Substitutions in an antibody Fv against a putative secreted protein

The target is a putative secreted protein from Enterobacteriaceae, possibly a single domain of it: MAIAFRIIAGRDDQSVALLAWPIAWGETGVMSFMIDQQDRVYQANLGEESAAKAQEITRFTPDADAGWQVAEP

The starting Fv, numbered sequentially along each chain (H: for heavy, L: for light, no prefix for the target): VH: QITLKESGPTLVKPTQTLTLTCTFSGFPLTKFSVLVSWIRQPPGKALEWLALITAFDPFSNNPSLKSRLTVTKDTSKNQVVLTMTNMDPVDTATYYCARTTIRGDDSYWGQGTLVTVSS VL: DIQMTQSPSSLSTSVGDRVTITCRASQGISNLLAWYQQKPGKAPKLLIYEASSLESGVASRFSGSGSGTDFTFTISSLQPEDVATYFCQQYDANPWTFGQGTKLEIK

Structure prediction before any mutation:
């Protein structure tokens, strides 16, 4: 099952996170993920435009209002 | 002490499937922020990233090779396995497995294994 | 794919000289750039991550700078053991990509 990823800025300039999303939403997966350096995992369903939305995300800000929820690893 | 080592055939005929195993020690593949990658280097040429895997079940591969590459893991054996179909002489390279974090640091590489694709 | 263009392709200089190698990304990669050293027959060795952070155990004569698309790697005073090929690598997005390398020699 193939997934796309980018490395994005963390909460501050001294940290990073991994952003991952399904290559074909609804076919190869549904959920997108943010993973920080402390191995905390957040997930969200970004819908049909997951790839476009993921390309706009440049910082680890897993906002609940934007649909990001904690996932246990 | 963290170590990685590549194993598998060193000679493969065109059209055959290559299977390489990365056996590692000194860390379990249990953290989502630790990355194990496959990278190759044709003789005298630049490095080419092939794929990576984490504790996640999904893996990511180089889009230019996506239909040919599969990466699997066996966490009980501390192994990551690369499968590459339809080998061609242009795939002749030294194949490495390597570990880093999502920060890009704490880099550990295996010694590499030369795979020659020839009739 | 993000292309990494490295310059120069080769460099011959003297022990004690300052060495500068540049790397340009085809699109912005923030500071997600690494510099590697590779000696013949050996695996690459990470020197610099996040454009300017020195990997543990790496000599302080190695440094890096830059952000966005333009990056510089410097050896402040070349030592004989620094003869190698040097590569930049972006790790902003898949596929991760490497520069073609700079072969450094001592004349």
């Amino acid at each position: 099952m193939a997934i796309a990823f980018r490395i994005i800025a963390g909460r501050d300039d001294q940290s990073v996170a991994l952003l991952a999303w399904p290559i074909a939403w609804g076919e190869t997966g549904v959920m997108s993920f943010m993973i920080d350096q402390q191995d905390r995992v957040y997930q969200a369903n970004l819908g049909e435009e997951s790839a476009a939305k993921a390309q706009e995300i440049t910082r680890f800000t897993p906002d609940a209002d934007a649909g990001w929820q904690v996932a246990e690893p | 002490q963290i170590t990685l080592k590549e194993s598998g055939p060193t000679l493969v005929k065109p059209t055959q499937t290559l299977t390489l195993t990365c056996t590692f020690s000194g860390f379990p593949l249990t953290k989502f922020s630790v990355l194990v990658s496959w990278i190759r280097q044709p003789p005298g040429k630049a490095l080419e990233w092939l794929a990576l895997i984490t504790a996640f079940d999904p893996f990511s591969n180089n889009p230019s090779l996506k239909s040919r590459l599969t990466v699997t893991k066996d966490t009980s054996k501390n192994q990551v396995v690369l499968t590459m179909t339809n080998m061609d002489p242009v795939d002749t390279a030294t194949y490495y497995c390597a570990r880093t974090t999502i920060r890009g640091d704490d880099s550990y590489w295996g010694q590499g294994t030369l795979v020659t694709v020839s009739s | 794919d993000i292309q990494m263009t490295q310059s120069p392709s080769s460099l011959s200089t003297s022990v004690g000289d300052r060495v500068t190698i540049t790397c340009r990304a085809s699109q912005g990669i923030s500071n997600l750039l690494a510099w590697y050293q590779q000696k013949p027959g050996k695996a690459p060795k990470l020197l610099i991550y996040e454009a300017s952070s020195l990997e543990s155990g790496v000599a302080s004569r190695f440094s890096g700078s830059g952000s966005g698309t333009d990056f510089t790697f410097t050896i402040s005073s070349l030592q004989p053991e620094d003869v190698a090929t040097y590569f930049c690598q972006q790790y902003d997005a898949n596929p991760w990509t490497f520069g073609q390398g700079t072969k450094l020699e001592i004349k």

All structures and binding effects described here are computed predictions, and none has been measured.

The first mutant carries H:L52E, whose predicted effect is to weaken binding greatly. In the starting design, H:L52 of CDR-H2 rests against the aromatic ring of target F5. Glutamate puts a charge where a hydrocarbon side chain was, and burying that charge beside a phenyl ring is probably costly. The mutant yields no reliable structure in which to check this. The starting design remains the incumbent, the best design so far and the parent of the next mutant.

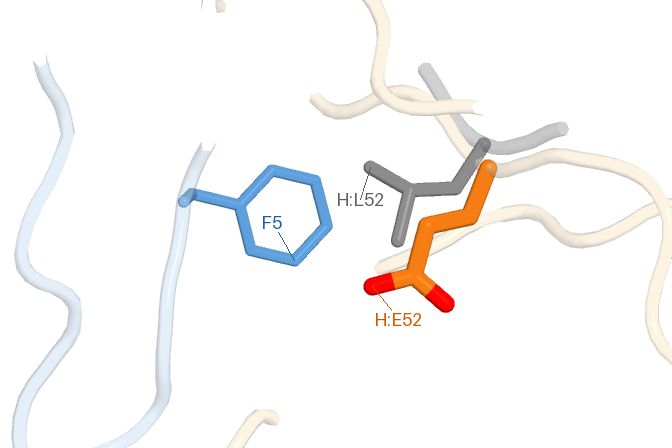
H:L52E beside target F5, with the old side chain in gray, the new one in orange and the target in blue. Each close-up shows one of several predicted models, with close polar atoms joined by dashes; the text counts only contacts that most of the models share.

With H:R103H installed, the Fv is expected to be an inferior binder. H:R103, in CDR-H3, lies against target V16 and Q37 and hydrogen bonds to Q37 and the backbone of Q14. Histidine is shorter and mostly uncharged, so it plausibly cannot bridge these residues as arginine does, although its position is uncertain. The incumbent keeps its arginine.

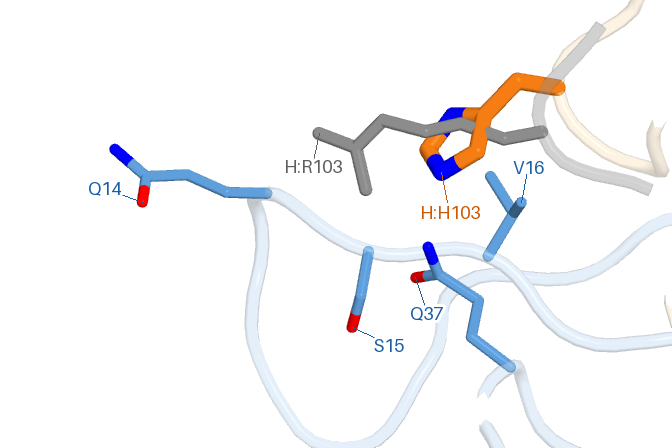
H:R103H with target Q14, S15, V16 and Q37.

In the modelled complex, the double mutant L:L32K and L:D92T binds far less favorably than the incumbent. Both original residues meet target I7, L:L32 of CDR-L1 through nonpolar contact and L:D92 of CDR-L3 through a hydrogen bond between backbones. Lysine may cover I7 less well, or the branched threonine may shift the loop. With no dependable model of this mutant and both substitutions made together, neither can be singled out.

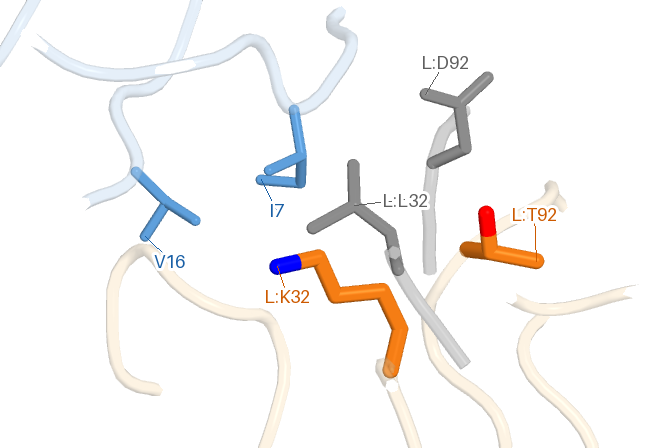
L:L32K and L:D92T near target I7 and V16.

By prediction, H:I102V together with H:R103Y appears to compromise binding severely. H:I102 of CDR-H3 nestles among target V16, A17, L18, D36 and Q37, and valine has less bulk to fill that space. Tyrosine replaces the flexible, hydrogen-bonding arginine next door with a rigid ring. Either change could contribute, but the mutant cannot be placed on the target with confidence.

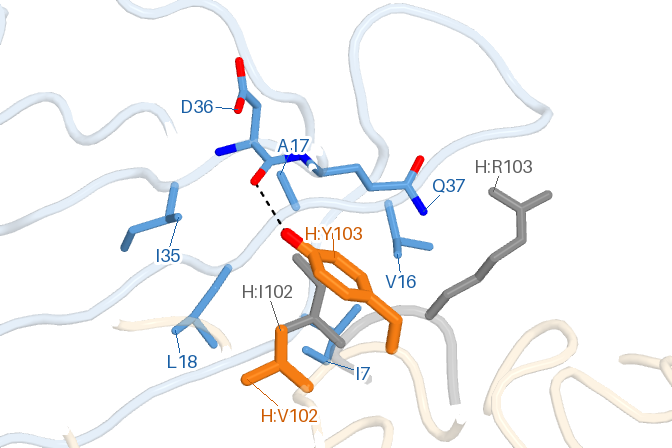
H:I102V and H:R103Y among target V16, A17, L18, D36 and Q37.

What H:S60G and H:I102T do to computed binding is weaken it sharply. H:S60, in CDR-H2, hydrogen bonds to the backbone of target I3 and touches F5. Glycine removes its hydroxyl and makes the chain more flexible, while threonine brings a smaller, polar side chain to the patch around V16 and L18. Both are plausible costs, though no trustworthy structure confirms them. The pair is dropped.

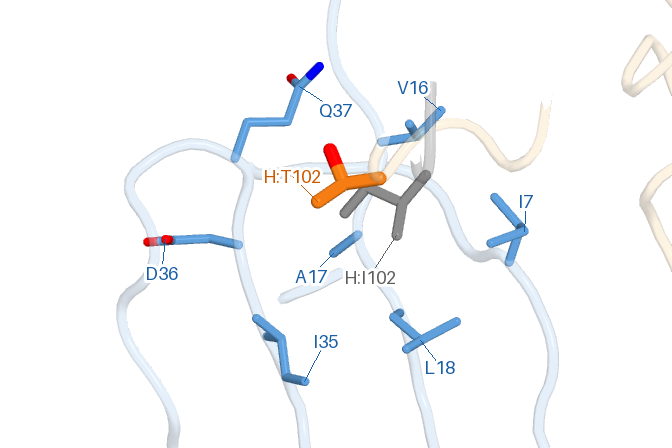
H:I102T among target V16, A17, L18, D36 and Q37.

With H:F59Y in place, the Fv is predicted to be a roughly equivalent binder. H:F59 of CDR-H2 engages target I3 through a backbone hydrogen bond, which does not involve its ring. The tyrosine only grazes A2 and I3, and H:I102 loses its contact with L18. These apparent losses do not show up in the outcome, and the incumbent is unchanged.

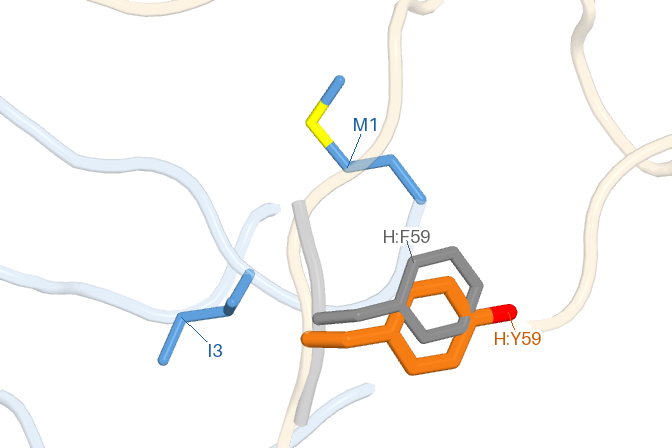
H:F59Y beside target M1 and I3.

Modelled with the target, the L:N94I mutant binds less favorably than the incumbent. L:N94 of CDR-L3 lies against target F5, pairs with it backbone to backbone, and also hydrogen bonds to that backbone through its side chain. Isoleucine might seem a natural partner for phenylalanine, but it lacks the amide for that last bond. This is a likely reason for the loss, though the mutant's binding geometry is unresolved.

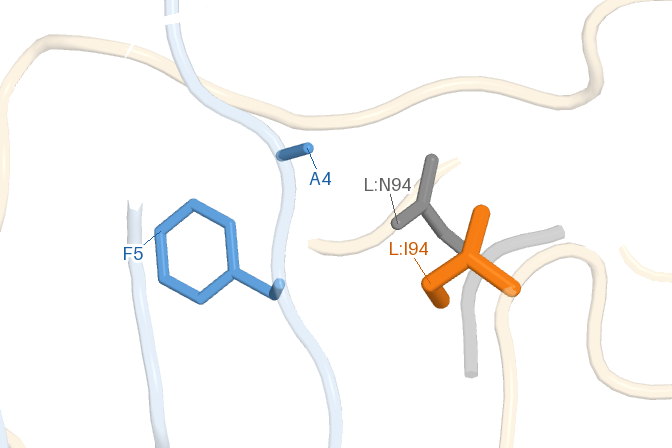
L:N94I beside target A4 and F5.

According to the calculations, L:E50T appears to be neutral. L:E50, in CDR-L2, only brushes target V16, and threonine makes no lasting contact at all, which suggests a peripheral position. Elsewhere the model loses the hydrogen bonds from H:R103 to Q37 and from L:D92 to I7, along with the contact of L:A93 with R6, without an evident penalty. The substitution is not kept.

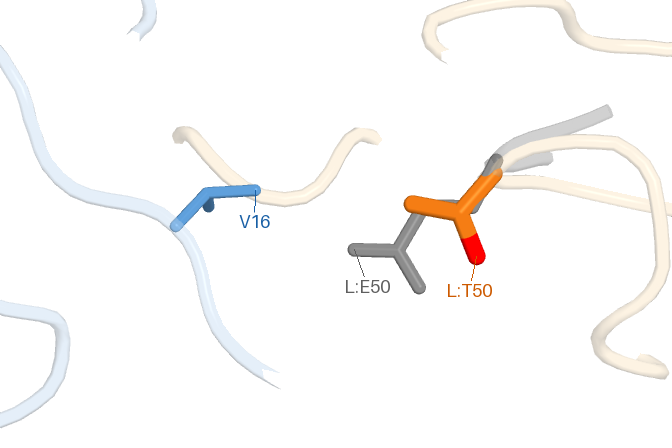
L:E50T near target V16.

The predicted effect of L:A93S is to strengthen binding. This CDR-L3 residue sits against target R6 both before and after the substitution. Serine stays small and adds a hydroxyl, which may suit the polar surroundings of an arginine. No new hydrogen bond appears, however, and H:F56 loses its contact with I35, so the contacts do not explain the gain. This mutant becomes the incumbent.

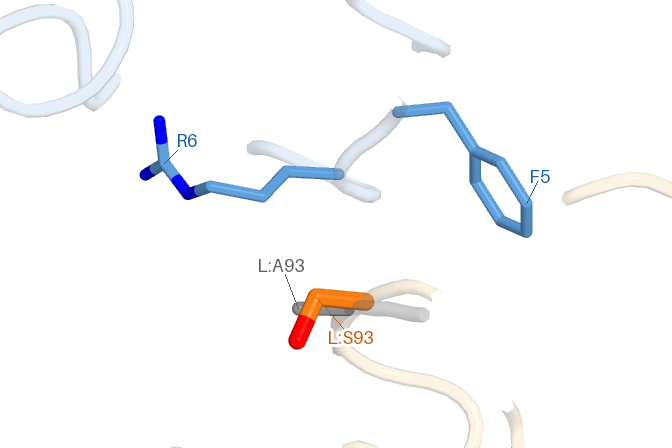
L:A93S beside target F5 and R6.

With H:I102D installed, the new incumbent is expected to become a far poorer binder. Aspartate brings a short, charged side chain to the place where isoleucine covers target V16, A17 and L18, close to the acidic D36. No reliable complex emerges, but lost nonpolar contact and charge repulsion are both reasonable inferences. Unlike the earlier double mutants, this one shows that position H:102 is sensitive on its own.

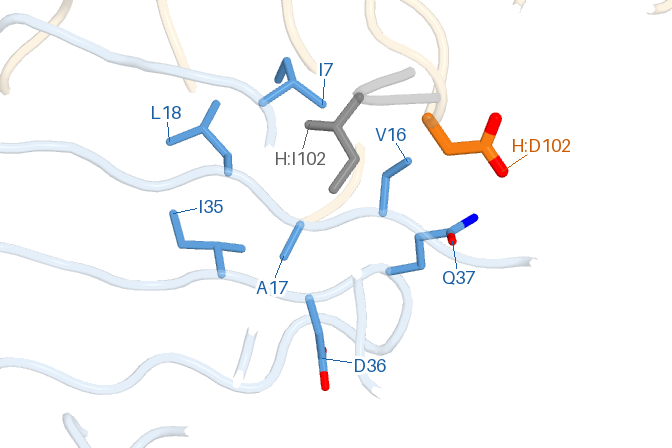
H:I102D, overlaid on the earlier design's pose, among target V16, A17, L18, D36 and Q37.

In the computed complex, the L:S93W mutant binds less favorably than the incumbent. Tryptophan keeps the contact with target R6 and extends to W21 and Q55, while H:I102 loses touch with L18. The large ring may disturb the fit elsewhere in a way that alanine and serine do not. Reaching more of the target is not necessarily a benefit, and serine stays.

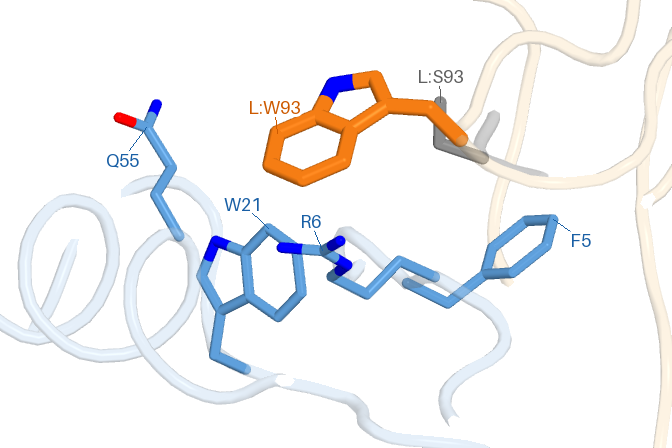
L:S93W with target F5, R6, W21 and Q55.

H:F59Y, now tried alongside L:S93, again appears neutral in the predictions. In this incumbent, H:F59 touches target M1 and pairs with the backbone of I3. Tyrosine keeps these interactions and adds a backbone hydrogen bond with M1, while H:F56 regains I35. The additions bring no clear advantage, so the incumbent stands.

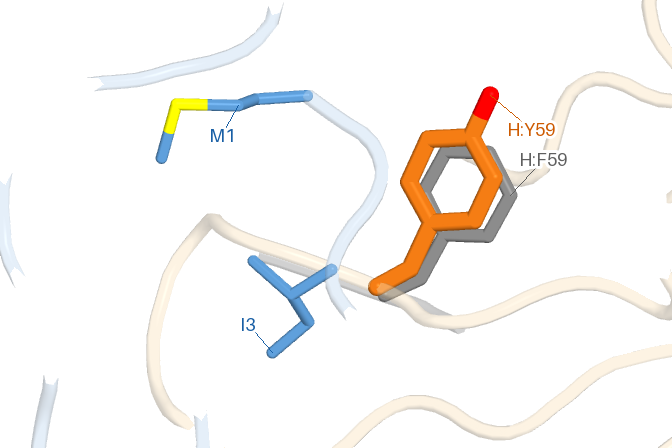
H:F59Y next to target M1 and I3.

What L:L32R does to predicted binding is strengthen it. Leucine offers only nonpolar contact with target I7, whereas arginine lies along I7 and I8 and hydrogen bonds to the backbone of both. Its aliphatic stem seems to take over leucine's role while its guanidinium group engages the strand. The earlier loss with L:L32K and L:D92T therefore cannot be read as a general intolerance of positive charge here. L:L32R joins L:A93S in the incumbent.

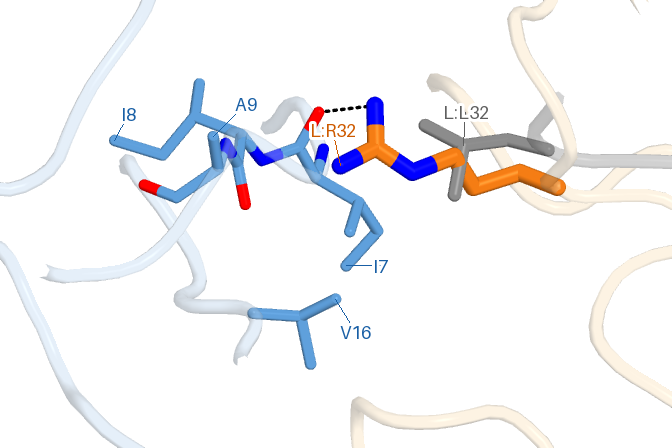
L:L32R with target I7, I8, A9 and V16.

Carrying H:F59H, the Fv is expected to bind about as well as before. In the current model, H:F59 only skims target M1, A2 and I3, and histidine recovers the backbone hydrogen bond with I3. Phenylalanine and tyrosine also make that bond in other models, which suggests that the choice among these rings matters little. Histidine is not carried forward.

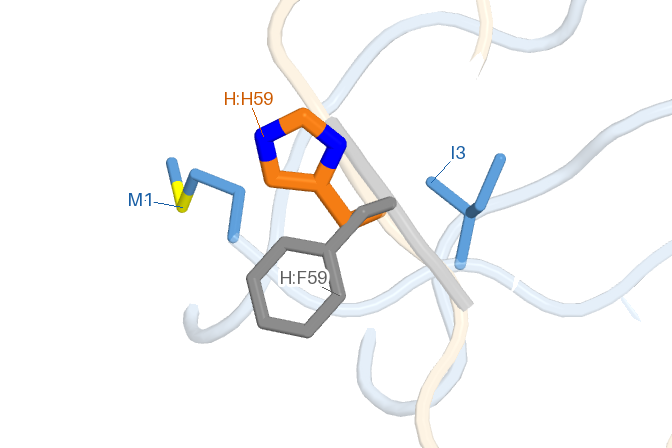
H:F59H beside target M1 and I3.

In models of the complex, the H:P58L mutant binds more favorably than the incumbent. Proline at this CDR-H2 position touches only target I3, while leucine reaches M1, I3 and F33. Its neighbors engage as well: H:D57 pairs with the backbone of M1, and H:F59 touches A2 and pairs with the backbone of I3. Leucine probably fills the hydrophobic patch better, and releasing proline's constraint may help the loop align with the target's first strand. This mutant becomes the incumbent.

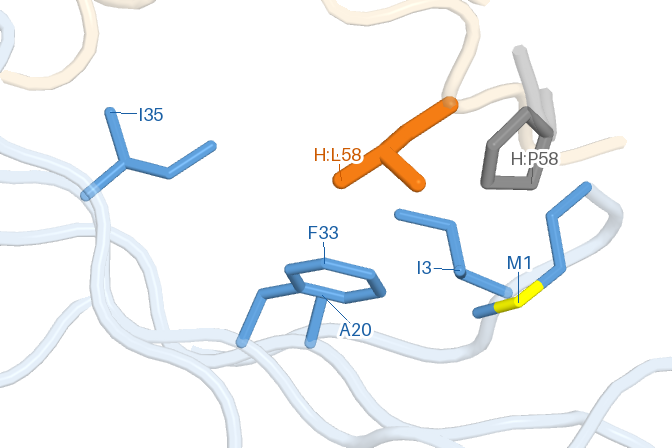
H:P58L among target M1, I3, A20, F33 and I35.

Per the predictions, H:F32A combined with H:F59Y appears to boost binding. H:F32 of CDR-H1 contacts target I35, D39, V41 and P73, while alanine keeps only the I35 contact and the hydrogen bond from its own backbone to D39. H:Y59 makes the same contacts with M1, A2 and I3 as phenylalanine, and H:F56 newly reaches A71 and E72. Removing the ring at H:32 may give H:F56 room to settle against the target's C-terminal end. The earlier neutral results for H:F59Y fit that reading, but H:F32A is never tested alone, so the gain belongs to the pair. Both enter the incumbent.

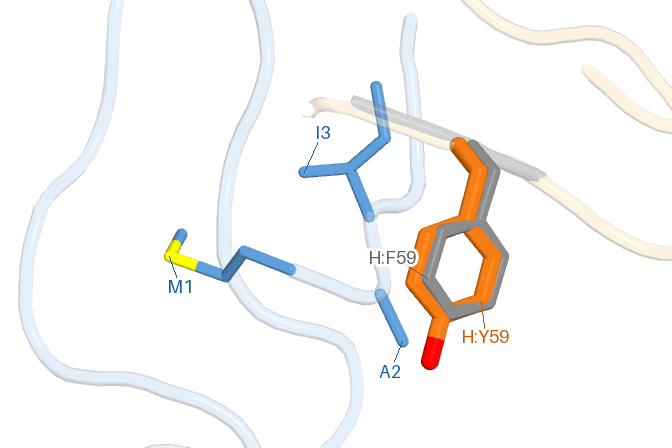
H:F59Y beside target M1, A2 and I3.

The computed effect of L:Y91L is to leave binding about as it is. At this CDR-L3 position, tyrosine and leucine alike make only glancing contact with target I7, so the ring probably contributes little directly. H:R103 loses its hydrogen bond to the backbone of Q14 with no clear consequence, and the incumbent keeps its tyrosine.

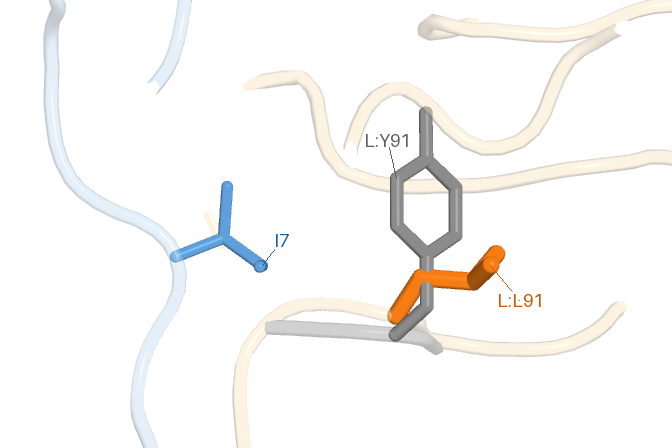
L:Y91L near target I7.

The best design of the series carries H:F32A, H:P58L, H:F59Y, L:L32R and L:A93S. It is predicted to bind far better than the starting Fv, and its interface is modelled with confidence.

Its sequence is: VH: QITLKESGPTLVKPTQTLTLTCTFSGFPLTKASVLVSWIRQPPGKALEWLALITAFDLYSNNPSLKSRLTVTKDTSKNQVVLTMTNMDPVDTATYYCARTTIRGDDSYWGQGTLVTVSS VL: DIQMTQSPSSLSTSVGDRVTITCRASQGISNRLAWYQQKPGKAPKLLIYEASSLESGVASRFSGSGSGTDFTFTISSLQPEDVATYFCQQYDSNPWTFGQGTKLEIK

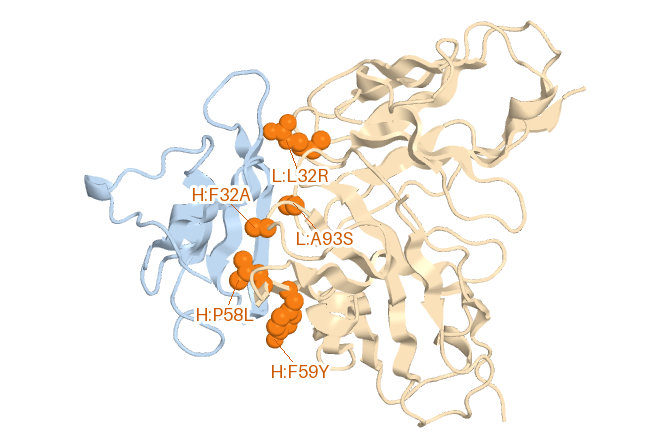
The final complex, with the target in pale blue, the Fv in pale orange and the side chains that differ from the start as orange spheres.

Against this target, the predictions favor a binder that follows the strand from M1 to I8, hydrogen bonding to its backbone while covering its nonpolar side chains. H:D57, H:Y59, L:N94 and L:D92 supply the backbone pairing, and the side chains of H:S60, L:N94 and L:R32 add further hydrogen bonds. Leucine suits H:58, against M1, I3 and F33, while H:W49, H:L52 and L:W96 surround F5. In CDR-H3, the models favor a hydrophobic isoleucine at H:102 against V16 to L18, and a long hydrogen-bond donor, arginine, at H:103 toward Q14 and Q37. CDR-H1 holds D39.

The predictions also favor a small serine at L:93 and, at least together with H:Y59, alanine at H:32. They are largely indifferent to the single substitutions tried at H:59, L:50 and L:91. They disfavor acidic residues at the hydrophobic positions H:52 and H:102, a bulky tryptophan at L:93, and giving up the hydrogen-bonding side chains of H:R103 or L:N94 for histidine or isoleucine, respectively.